Scientist: The target is inosine/xanthosine triphosphatase from the Parcubacteria group: MKIIIGSTSERKIDIARKILTEQLSLSTDLHIEGYKSNSGVPDTPYDKQTFDGSKNRAEDAKNNIPSADMWVGLESGLVERYGHIYEEAWCTIFTKDETFYGYSSGLKVPDFILGEMKKLNKEHCDVMAILEEKYGNLPNDTWGTYSGGMIAREVSLEEALRNTLIQIIAPDHSFYKQK

The starting nanobody is: QVQLQESGGGLVQAGGSLTLSCAVSGLSFSRVVAGWFRQAPGKEREFVAAIIVVFGATYYTDSVKGRFTISRDNAKNTVFLQMNSLKPEDTAVYYCAAVGLRRNLDIRDESDYDYWGQGTQVTVSS

Computed backbone of the complex, before any changes:
């Protein structure tokens, strides 16, 4: 079974391999490879842009490698809920004939990070890069940097992928399989 | 109720072709693993081919690779087995089988399939 990840990020590919192997534990080998996709969204997507980025990555991979069985797009981004900013992840899965979407819970962006964005007049991704350079010992990971290493960004990417896959592979007694 | 209705069996000369059909009802067809198994006289039932419907991924036993093609028609909730270049050793009762896609499924193991058709006889004469 051939699966294309709409990214060349080692982190996204490794997360996809872990979750897909865990959840599609069939008696067949999974062939999982990355594809450098065009997300069509900014480096720090916001709200619908995060969803669009996940969809565009999967669609670009499908259009360029149509011989695969599954195409996966993963995108992280920011969302405002009730006056607060969170980081979440979105997943899009194409099969030959169907499309599936899912997303993660969000981790609140620290007020300090939002303050630095305003102070420096820079986007989230740029501020995170500046802080990593300035402090030198930070995790190379957005959620790890927020939490002092208590939680990592793969948690949200895994959740987004798992929440999307469950719509396909939930057991027969689930409501995803009821007519 | 889940039902599998096979059709298309019969007598054919060696080198000939035959198409088996299996209509699936009572399941979410896109979430099905569908397979063909066969049992020759005096032998155990063996795996022939399977398809994971939502993905279109196909699998075959070695002896039929390049000769048999499993496919599906989502609009008709039907799985097909196109059998080409038939040999006398392909003579068997062919069974359609199905199961809902899940984790830890061995698609080649008949014991993992929950639903079975009645079987259709395929006879290949020399």
């Amino acid at each position: 079974m051939k699966i294309i990840i709409g990214s060349t990020s080692e982190r996204k590919i490794d997360i996809a391999r872990k979750i897909l192997t865990e959840q599609l534990s069939l008696s067949t080998d999974l062939h999982i490879e990355g594809y450098k996709s065009n997300s069509g969204v900014p480096d720090t997507p916001y709200d619908k842009q995060t969803f669009d980025g996940s969809k565009n990555r999967a669609e670009d991979a499908k259009n360029n490698i149509p011989s695969a069985d599954m195409w996966v797009g993963l995108e992280s981004g920011l969302v405002e809920r009730y006056g607060h900013i969170y980081e979440e992840a979105w997943c899009t899965i194409f099969t030959k004939d169907e499309t599936f979407y899912g997303y993660s819970s969000g981790l609140k962006v620290p007020d300090f990070i939002l303050g630095e964005m305003k102070k420096l007049n820079k986007e989230h991704c740029d501020v995170m890069a500046i802080l990593e350079e300035k402090y030198g010992n930070l995790p190379n990971d957005t959620w790890g940097t927020y939490s002092g290493g208590m939680i990592a960004r793969e948690v949200s990417l895994e959740e987004a992928l798992r929440n999307t896959l469950i719509q396909i592979i939930a057991p027969d007694h689930s409501f995803y399989k009821q007519k | 109720q889940v039902q599998l209705q096979e059709s298309g069996g019969g007598l054919v000369q060696a080198g000939g072709s035959l198409t088996l059909s299996c209509a699936v009802s009572g399941l979410s067809f896109s979430r099905v693993v569908a397979g063909w198994f066969r049992q020759a006289p005096g032998k155990e039932r063996e795996f022939v081919a399977a398809i994971i419907v939502v993905f279109g991924a196909t699998y075959y036993t070695d002896s039929v690779k390049g000769r048999f093609t499993i496919s599906r028609d989502n609009a008709k909730n039907t799985v097909f087995l196109q059998m080409n270049s038939l040999k006398p050793e392909d003579t068997a009762v062919y069974y359609c089988a199905a199961v809902g896609l899940r984790r830890n499924l061995d698609i080649r193991d008949e014991s993992d399939y929950d639903y079975w058709g009645q079987g259709t006889q395929v006879t290949v004469s020399s």

Colleague: All structures and effects of sequence changes here are inferred from computational predictions, not measured.

Scientist: Numbering sequentially along each chain, what does R102K in the binder's CDR3 do?

Colleague: The predicted effect is neutral. Arg102 only grazes the target's Leu26 and Ile169, and lysine keeps the positive charge while grazing Ile169, so little seems to be at stake. The starting sequence stays.

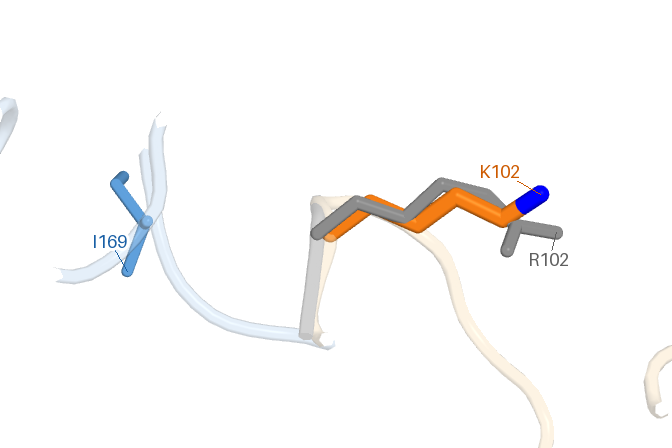
R102K beside target Ile169, with the old side chain gray, the new one orange and the target blue. Only one of the repeated predictions is pictured each time, with dashes for its possible hydrogen bonds; the discussion ignores those that don't recur across predictions.

Scientist: What about S30P/A57L/L101F, one change in each CDR?

Colleague: That mutant badly underperforms in silico and is dropped. Originally, Ser30 brushes target Glu98, Ala57 rests on target Met1, and Leu101 meets target Ile169 while making a backbone hydrogen bond to target Lys177. The mutant cannot be placed reliably. Proline may distort CDR1, or the larger side chains may not fit.

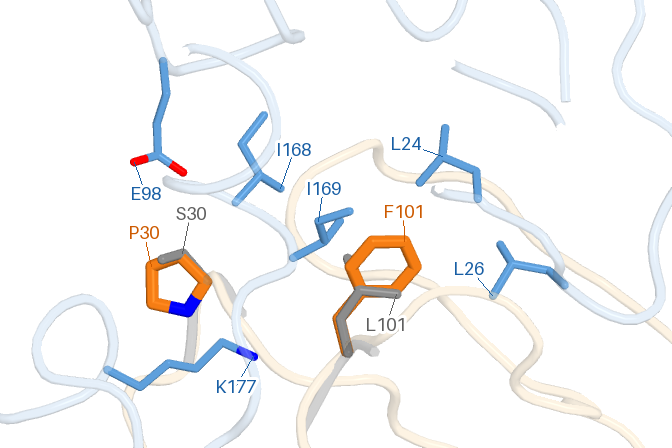
L101F and S30P overlaid on the earlier pose, near target Leu26, Glu98, Ile169 and Lys177.

Scientist: And R31P/R103Y, in CDR1 and CDR3?

Colleague: The calculation strongly disfavors it, so both arginines stay. Arg31 forms a salt bridge with target Glu98 and lies against the target's Phe100, Ile168 and Lys177, while Arg103 contacts target Gln23. No dependable complex emerges for the mutant. Proline offers neither arginine's charge nor its reach, a plausible cause, though Tyr103 may contribute.

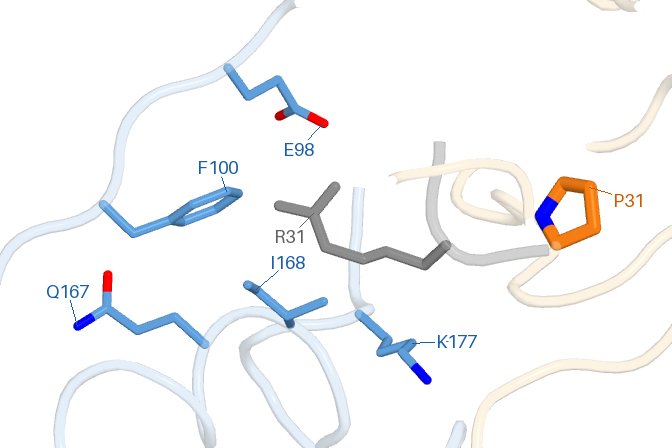
R31P overlaid on the earlier pose, with target Glu98, Phe100, Ile168 and Lys177.

Scientist: How does R108F in CDR3 fare?

Colleague: It is predicted to strengthen binding greatly. Arg108 hardly reaches target Ser27, whereas Phe108 packs against Ser27 and Thr28, suggesting that a flat ring covers this target loop better than a flexible, charged chain. Elsewhere, binder Tyr59 gains a hydrogen bond to target Met1's backbone, and binder Arg72 no longer sits near the like charge of target Lys96, although binder Asp106 loses its hydrogen bond to Ser27. This becomes the best design so far.

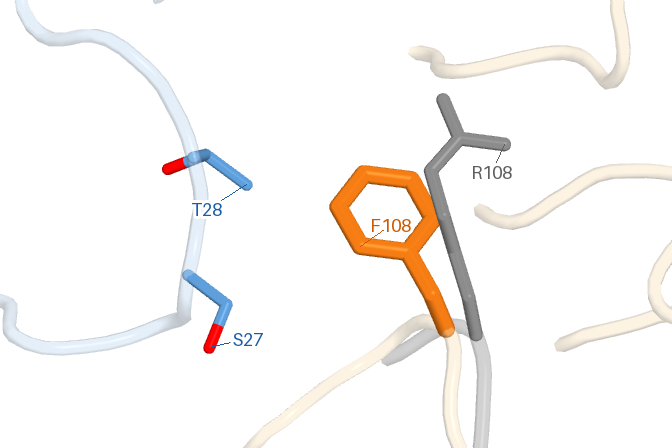
R108F with target Ser27 and Thr28.

Scientist: On that background, what does L101I in CDR3 do?

Colleague: Expected affinity is essentially unchanged, so leucine stays. Both isomers contact the target's Leu26 and Ile169 and make the backbone hydrogen bond to its Lys177. Isoleucine also reaches target Ile168, without evident benefit.

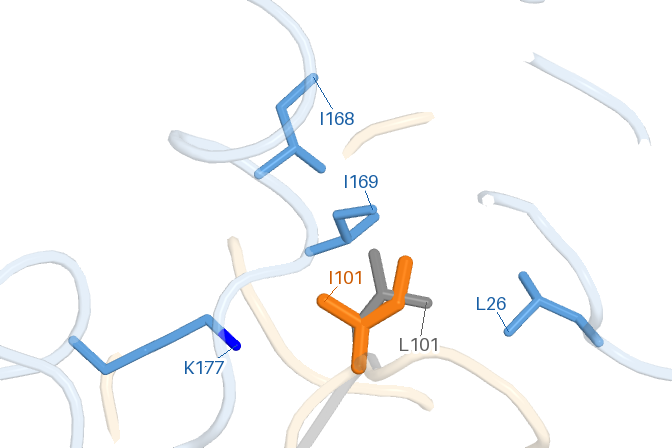
L101I with target Leu26, Ile168, Ile169 and Lys177.

Scientist: And S28L/L101I, pairing it with a CDR1 change?

Colleague: This pair outperforms the best design so far in silico, and both changes are kept. Ser28 only skims the target's Lys177 and Lys179, while Leu28 settles against Lys177, possibly along its hydrocarbon stem. Ile101 keeps the backbone bond and target Leu26, trading target Ile169 for Ile168. Binder Val54 loses its packing with target Thr95 and Ile168. Since L101I alone is neutral, the gain probably comes from Leu28 or the combination.

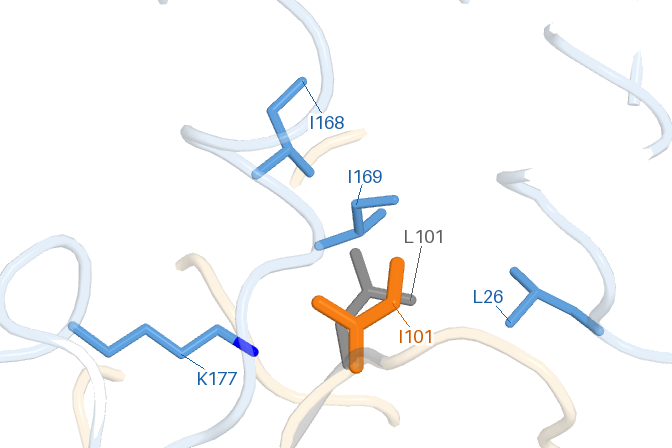
L101I in the double mutant, with target Leu26, Ile168, Ile169 and Lys177.

Scientist: What happens with G100Y/R102K/D106N, all in CDR3?

Colleague: The predicted effect is positive, making this the best design so far. Tyr100 lies against the target's Asp172 and Lys177, which glycine scarcely reaches. Lys102 forms a salt bridge with Asp172, where arginine has only glancing contacts elsewhere. Asn106 rests on target Ser27 as aspartate does. Added packing and charge pairing could both help, but no change is isolated here, and R102K alone is neutral in the starting design.

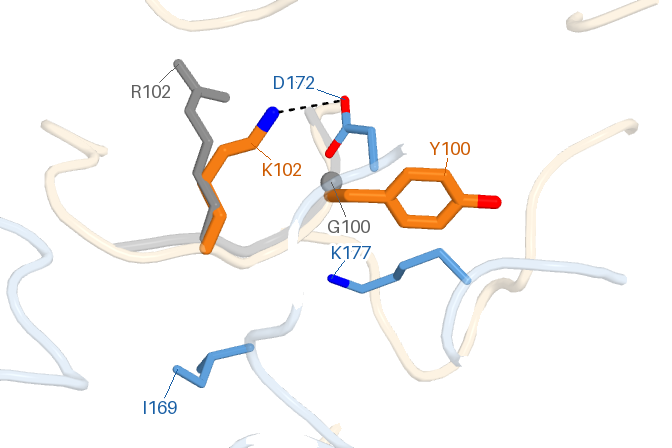
R102K and G100Y with target Ile169, Asp172 and Lys177.

Scientist: What of F55N/A57V/D114N, across CDR2 and CDR3?

Colleague: It is expected to reduce affinity sharply and is set aside. Phe55 nestles among the target's Met1, Leu24, Met70, Thr95 and Ile168, Ala57 also meets Met1, and binder Asp114 sits near the like charge of target Asp172. The mutant's placement is uncertain. Putting a small, polar asparagine in that largely hydrophobic patch may outweigh any relief of repulsion, though the changes cannot be separated.

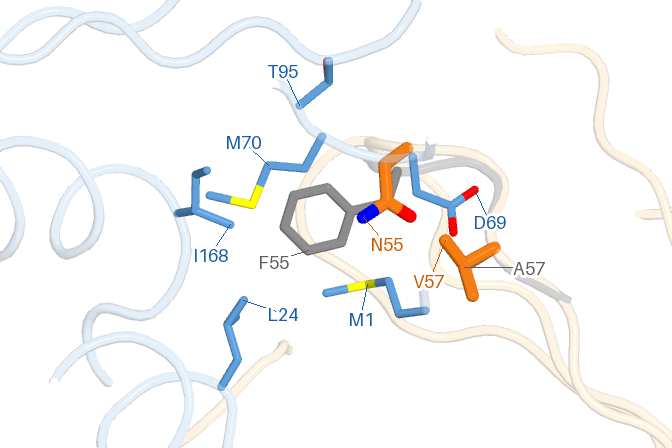
F55N and A57V overlaid on the earlier pose, with target Met1, Leu24, Met70, Thr95 and Ile168.

Scientist: How about L105F in CDR3?

Colleague: The predicted effect is strongly negative, so leucine remains. Leu105 packs against target Leu26 and pairs its backbone with those of target Ser25 and Ser27. Phenylalanine loses the Ser27 bond. Binder Phe55, Ile101 and Arg103 also lose packing with target Leu24, Leu26 and Ile169, respectively, as though the ring displaces its neighbors.

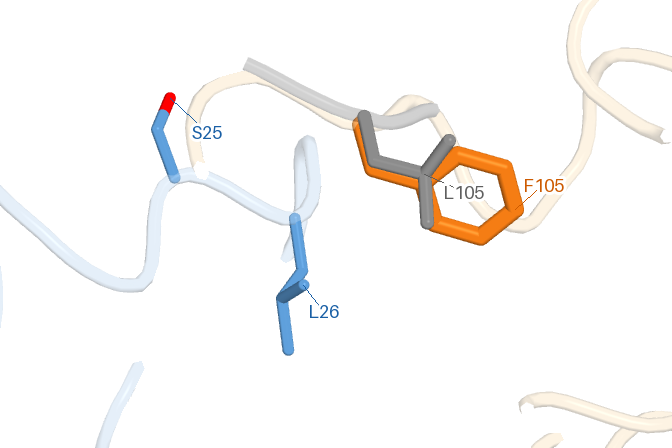
L105F with target Ser25 and Leu26.

Scientist: And R31K/I52Y/L105A, spanning all three CDRs?

Colleague: It is heavily disfavored by the calculation and is not kept. It alters Arg31, which pairs with target Glu98; Ile52, which grazes target Met1 and Leu26; and Leu105, which covers Leu26. Shorter side chains at 31 and 105 could sacrifice packing, and tyrosine could crowd position 52, but without a trustworthy pose these are guesses.

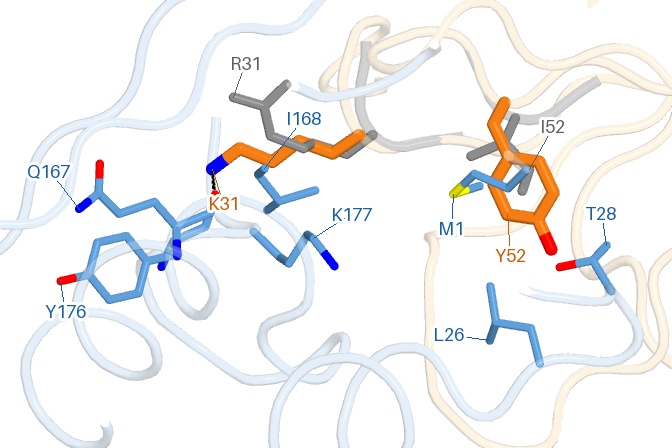
R31K and I52Y with target Met1, Leu26, Thr28, Ile168 and Lys177.

Scientist: What does L105Y do?

Colleague: Binding is predicted to weaken greatly, so Leu105 stays. Tyrosine retains the contacts with target Ser25 and Leu26, but its hydrogen bond to target Ser27 no longer joins backbone to backbone. Binder Ile52 gains packing on Leu26 while Ile101 loses it, and binder Lys102 and Arg103 lose target Asp172 and Ile169, respectively. Like phenylalanine, tyrosine seems too bulky here.

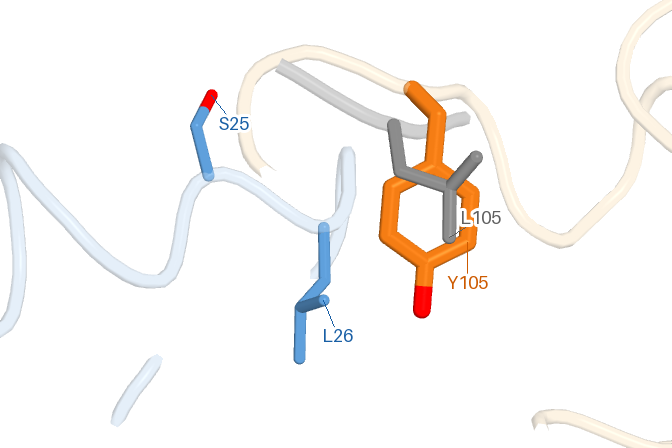
L105Y with target Ser25 and Leu26.

Scientist: And I101F in CDR3?

Colleague: It underperforms in silico by a wide margin and is discarded. Phe101 keeps isoleucine's partners and adds target Leu24, while binder Leu28 gains target Lys179. However, binder Phe55 loses Leu24, and binder Asn104 and Leu105 lose backbone hydrogen bonding to target Ser25. The ring apparently gains contact at its neighbors' expense.

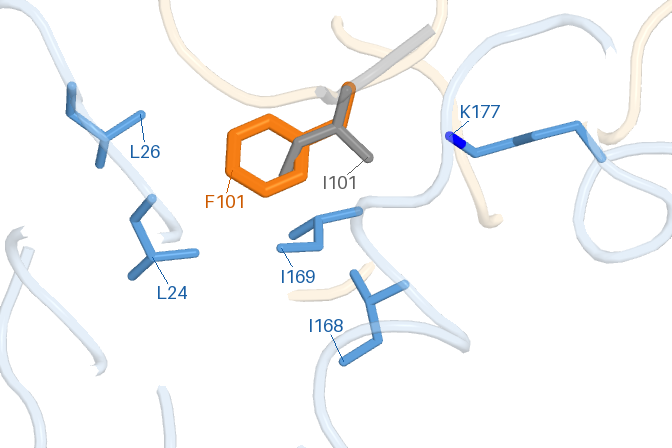
I101F with target Leu24, Leu26, Ile168, Ile169 and Lys177.

Scientist: How does L28G/N106S, in CDR1 and CDR3, compare?

Colleague: The calculation disfavors it, and neither change is kept. In the best design so far, Leu28 lightly touches the target from Tyr176 to Lys179, while glycine brushes only Lys179. Asn106's packing on target Ser27 gives way to serine's faint contact with target Leu26 and Ser27. Either shortening could cost useful surface.

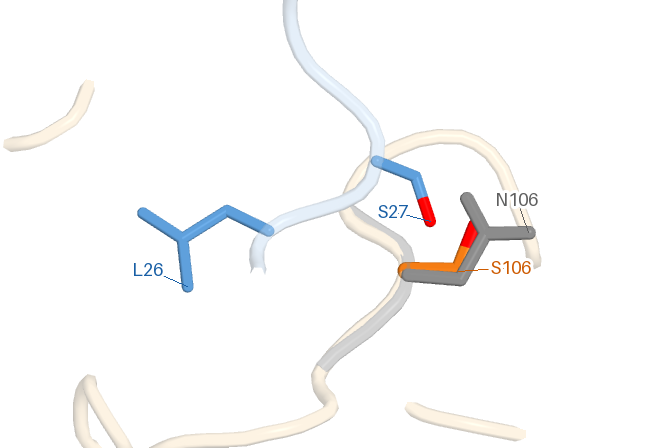
N106S with target Leu26 and Ser27.

Scientist: What about I101L/K102R, restoring two starting CDR3 residues?

Colleague: That is expected to reduce affinity, so Ile101 and Lys102 remain. Leucine gives up target Ile168, and arginine lacks the salt bridge with target Asp172. Binder Arg103 also loses target Ile169, although Leu28 regains target Lys177. The earlier neutral swap at 101 points toward the salt bridge as the cause, but neither change is tested alone on this background.

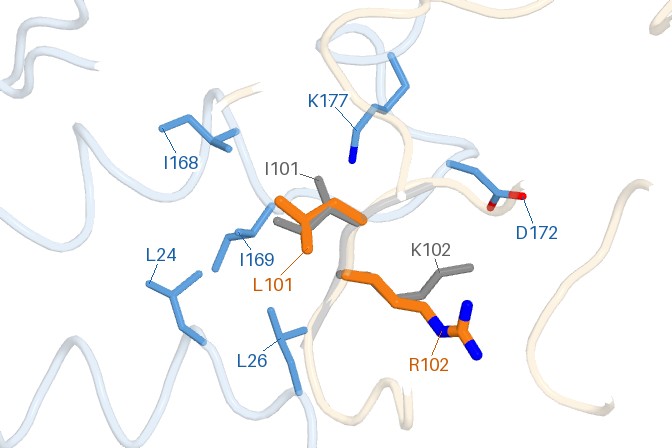
I101L and K102R with target Leu26, Ile168, Ile169 and Asp172.

Scientist: What is the effect of N104V in CDR3?

Colleague: The predicted effect is large and negative, so asparagine stays. Asn104 hydrogen-bonds to target Ser25 through both backbone and side chain. Valine loses those bonds and leans on target Leu26 instead, while binder Val54, Phe55 and Ile101 each lose some packing. The polar network probably helps position the wider interface.

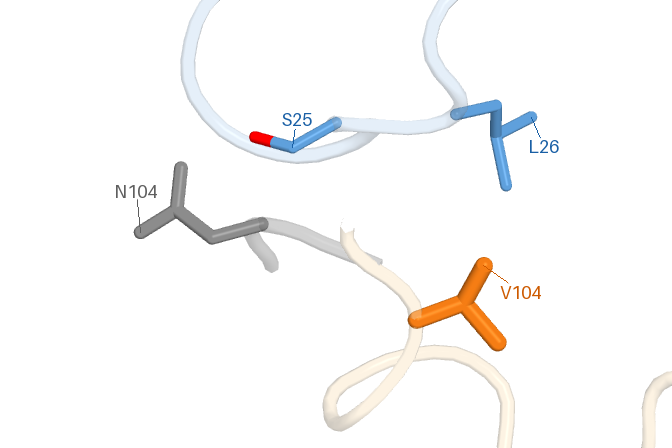
N104V with target Ser25 and Leu26, the old binder overlaid on the new pose.

Scientist: And the adjacent CDR3 pair L105Y/N106K?

Colleague: It is predicted to weaken binding severely and is dropped. The new side chains still meet target Leu26 and Ser27, but position 105 loses its backbone pairing with target Ser25 and Ser27. Binder Asn104 loses a backbone bond to Ser25, Ile101 leaves Leu26, and Lys102's salt bridge disappears. L105Y alone is already very costly, so lysine's role is unclear.

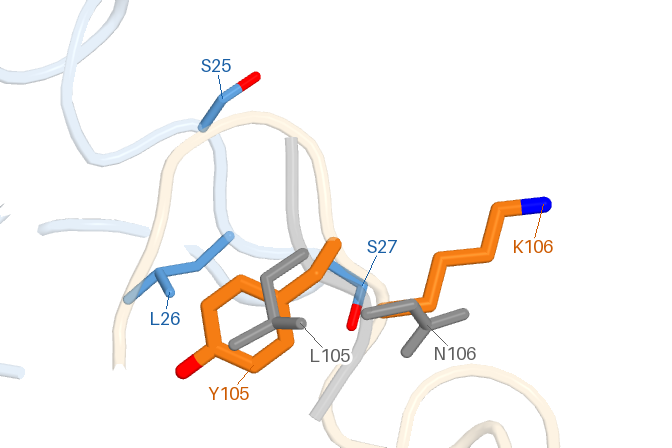
L105Y and N106K with target Ser25, Leu26 and Ser27.

Scientist: How does I52P in CDR2 fare?

Colleague: It greatly underperforms in silico, so isoleucine stays. Ile52 only skims the target's Met1 and Leu26, which hardly explains the result, and the mutant has no reliable pose. Proline restricts the backbone and removes an amide hydrogen, so it may distort the loop carrying binder Phe55.

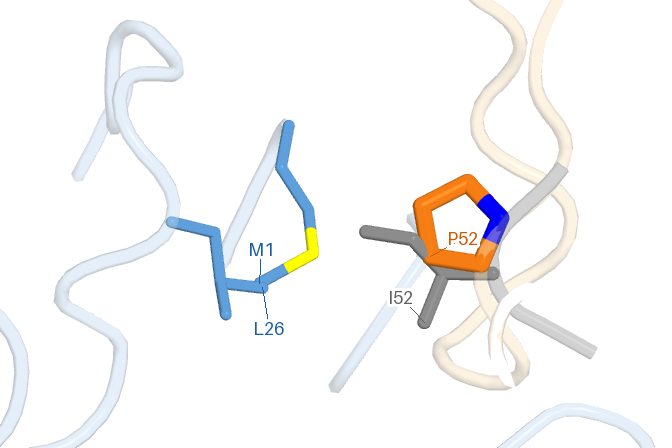
I52P overlaid on the earlier pose, with target Met1 and Leu26.

Scientist: Which design is best overall?

Colleague: The one carrying S28L/G100Y/L101I/R102K/D106N/R108F. It far outperforms the start in silico, and its interface is predicted with confidence. Its sequence is: QVQLQESGGGLVQAGGSLTLSCAVSGLLFSRVVAGWFRQAPGKEREFVAAIIVVFGATYYTDSVKGRFTISRDNAKNTVFLQMNSLKPEDTAVYYCAAVYIKRNLNIFDESDYDYWGQGTQVTVSS

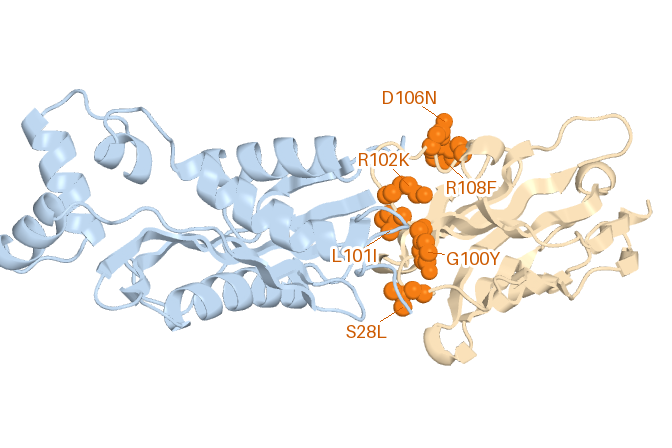
The final complex, with the target pale blue, the binder pale orange and side chains that differ from the start as orange spheres.

Scientist: So what does this target want from a binder?

Colleague: The predictions favor a CDR3 that pairs its backbone with the target's Ser25 to Ser27 loop. That goes with a hydrogen-bonding asparagine at binder position 104, leucine at 105, and an aromatic ring at 108 covering target Ser27 and Thr28. They also favor a medium aliphatic side chain at 101, against target Leu26, Ile168 and Ile169. Binder Tyr100 and Lys102 engage target Asp172, though they, like Leu28 and Asn106, are supported only in combinations.

Outside CDR3, the favored designs keep Phe55 in the hydrophobic patch around target Met1 and Met70, and Arg31 paired with target Glu98, although both are only ever replaced alongside other changes.

The calculations argue against aromatic rings at binder positions 101 and 105, valine at 104 and proline at 52. They favor extra bulk where the binder scarcely reaches the target, as at 108, provided the backbone pairing and neighboring contacts survive.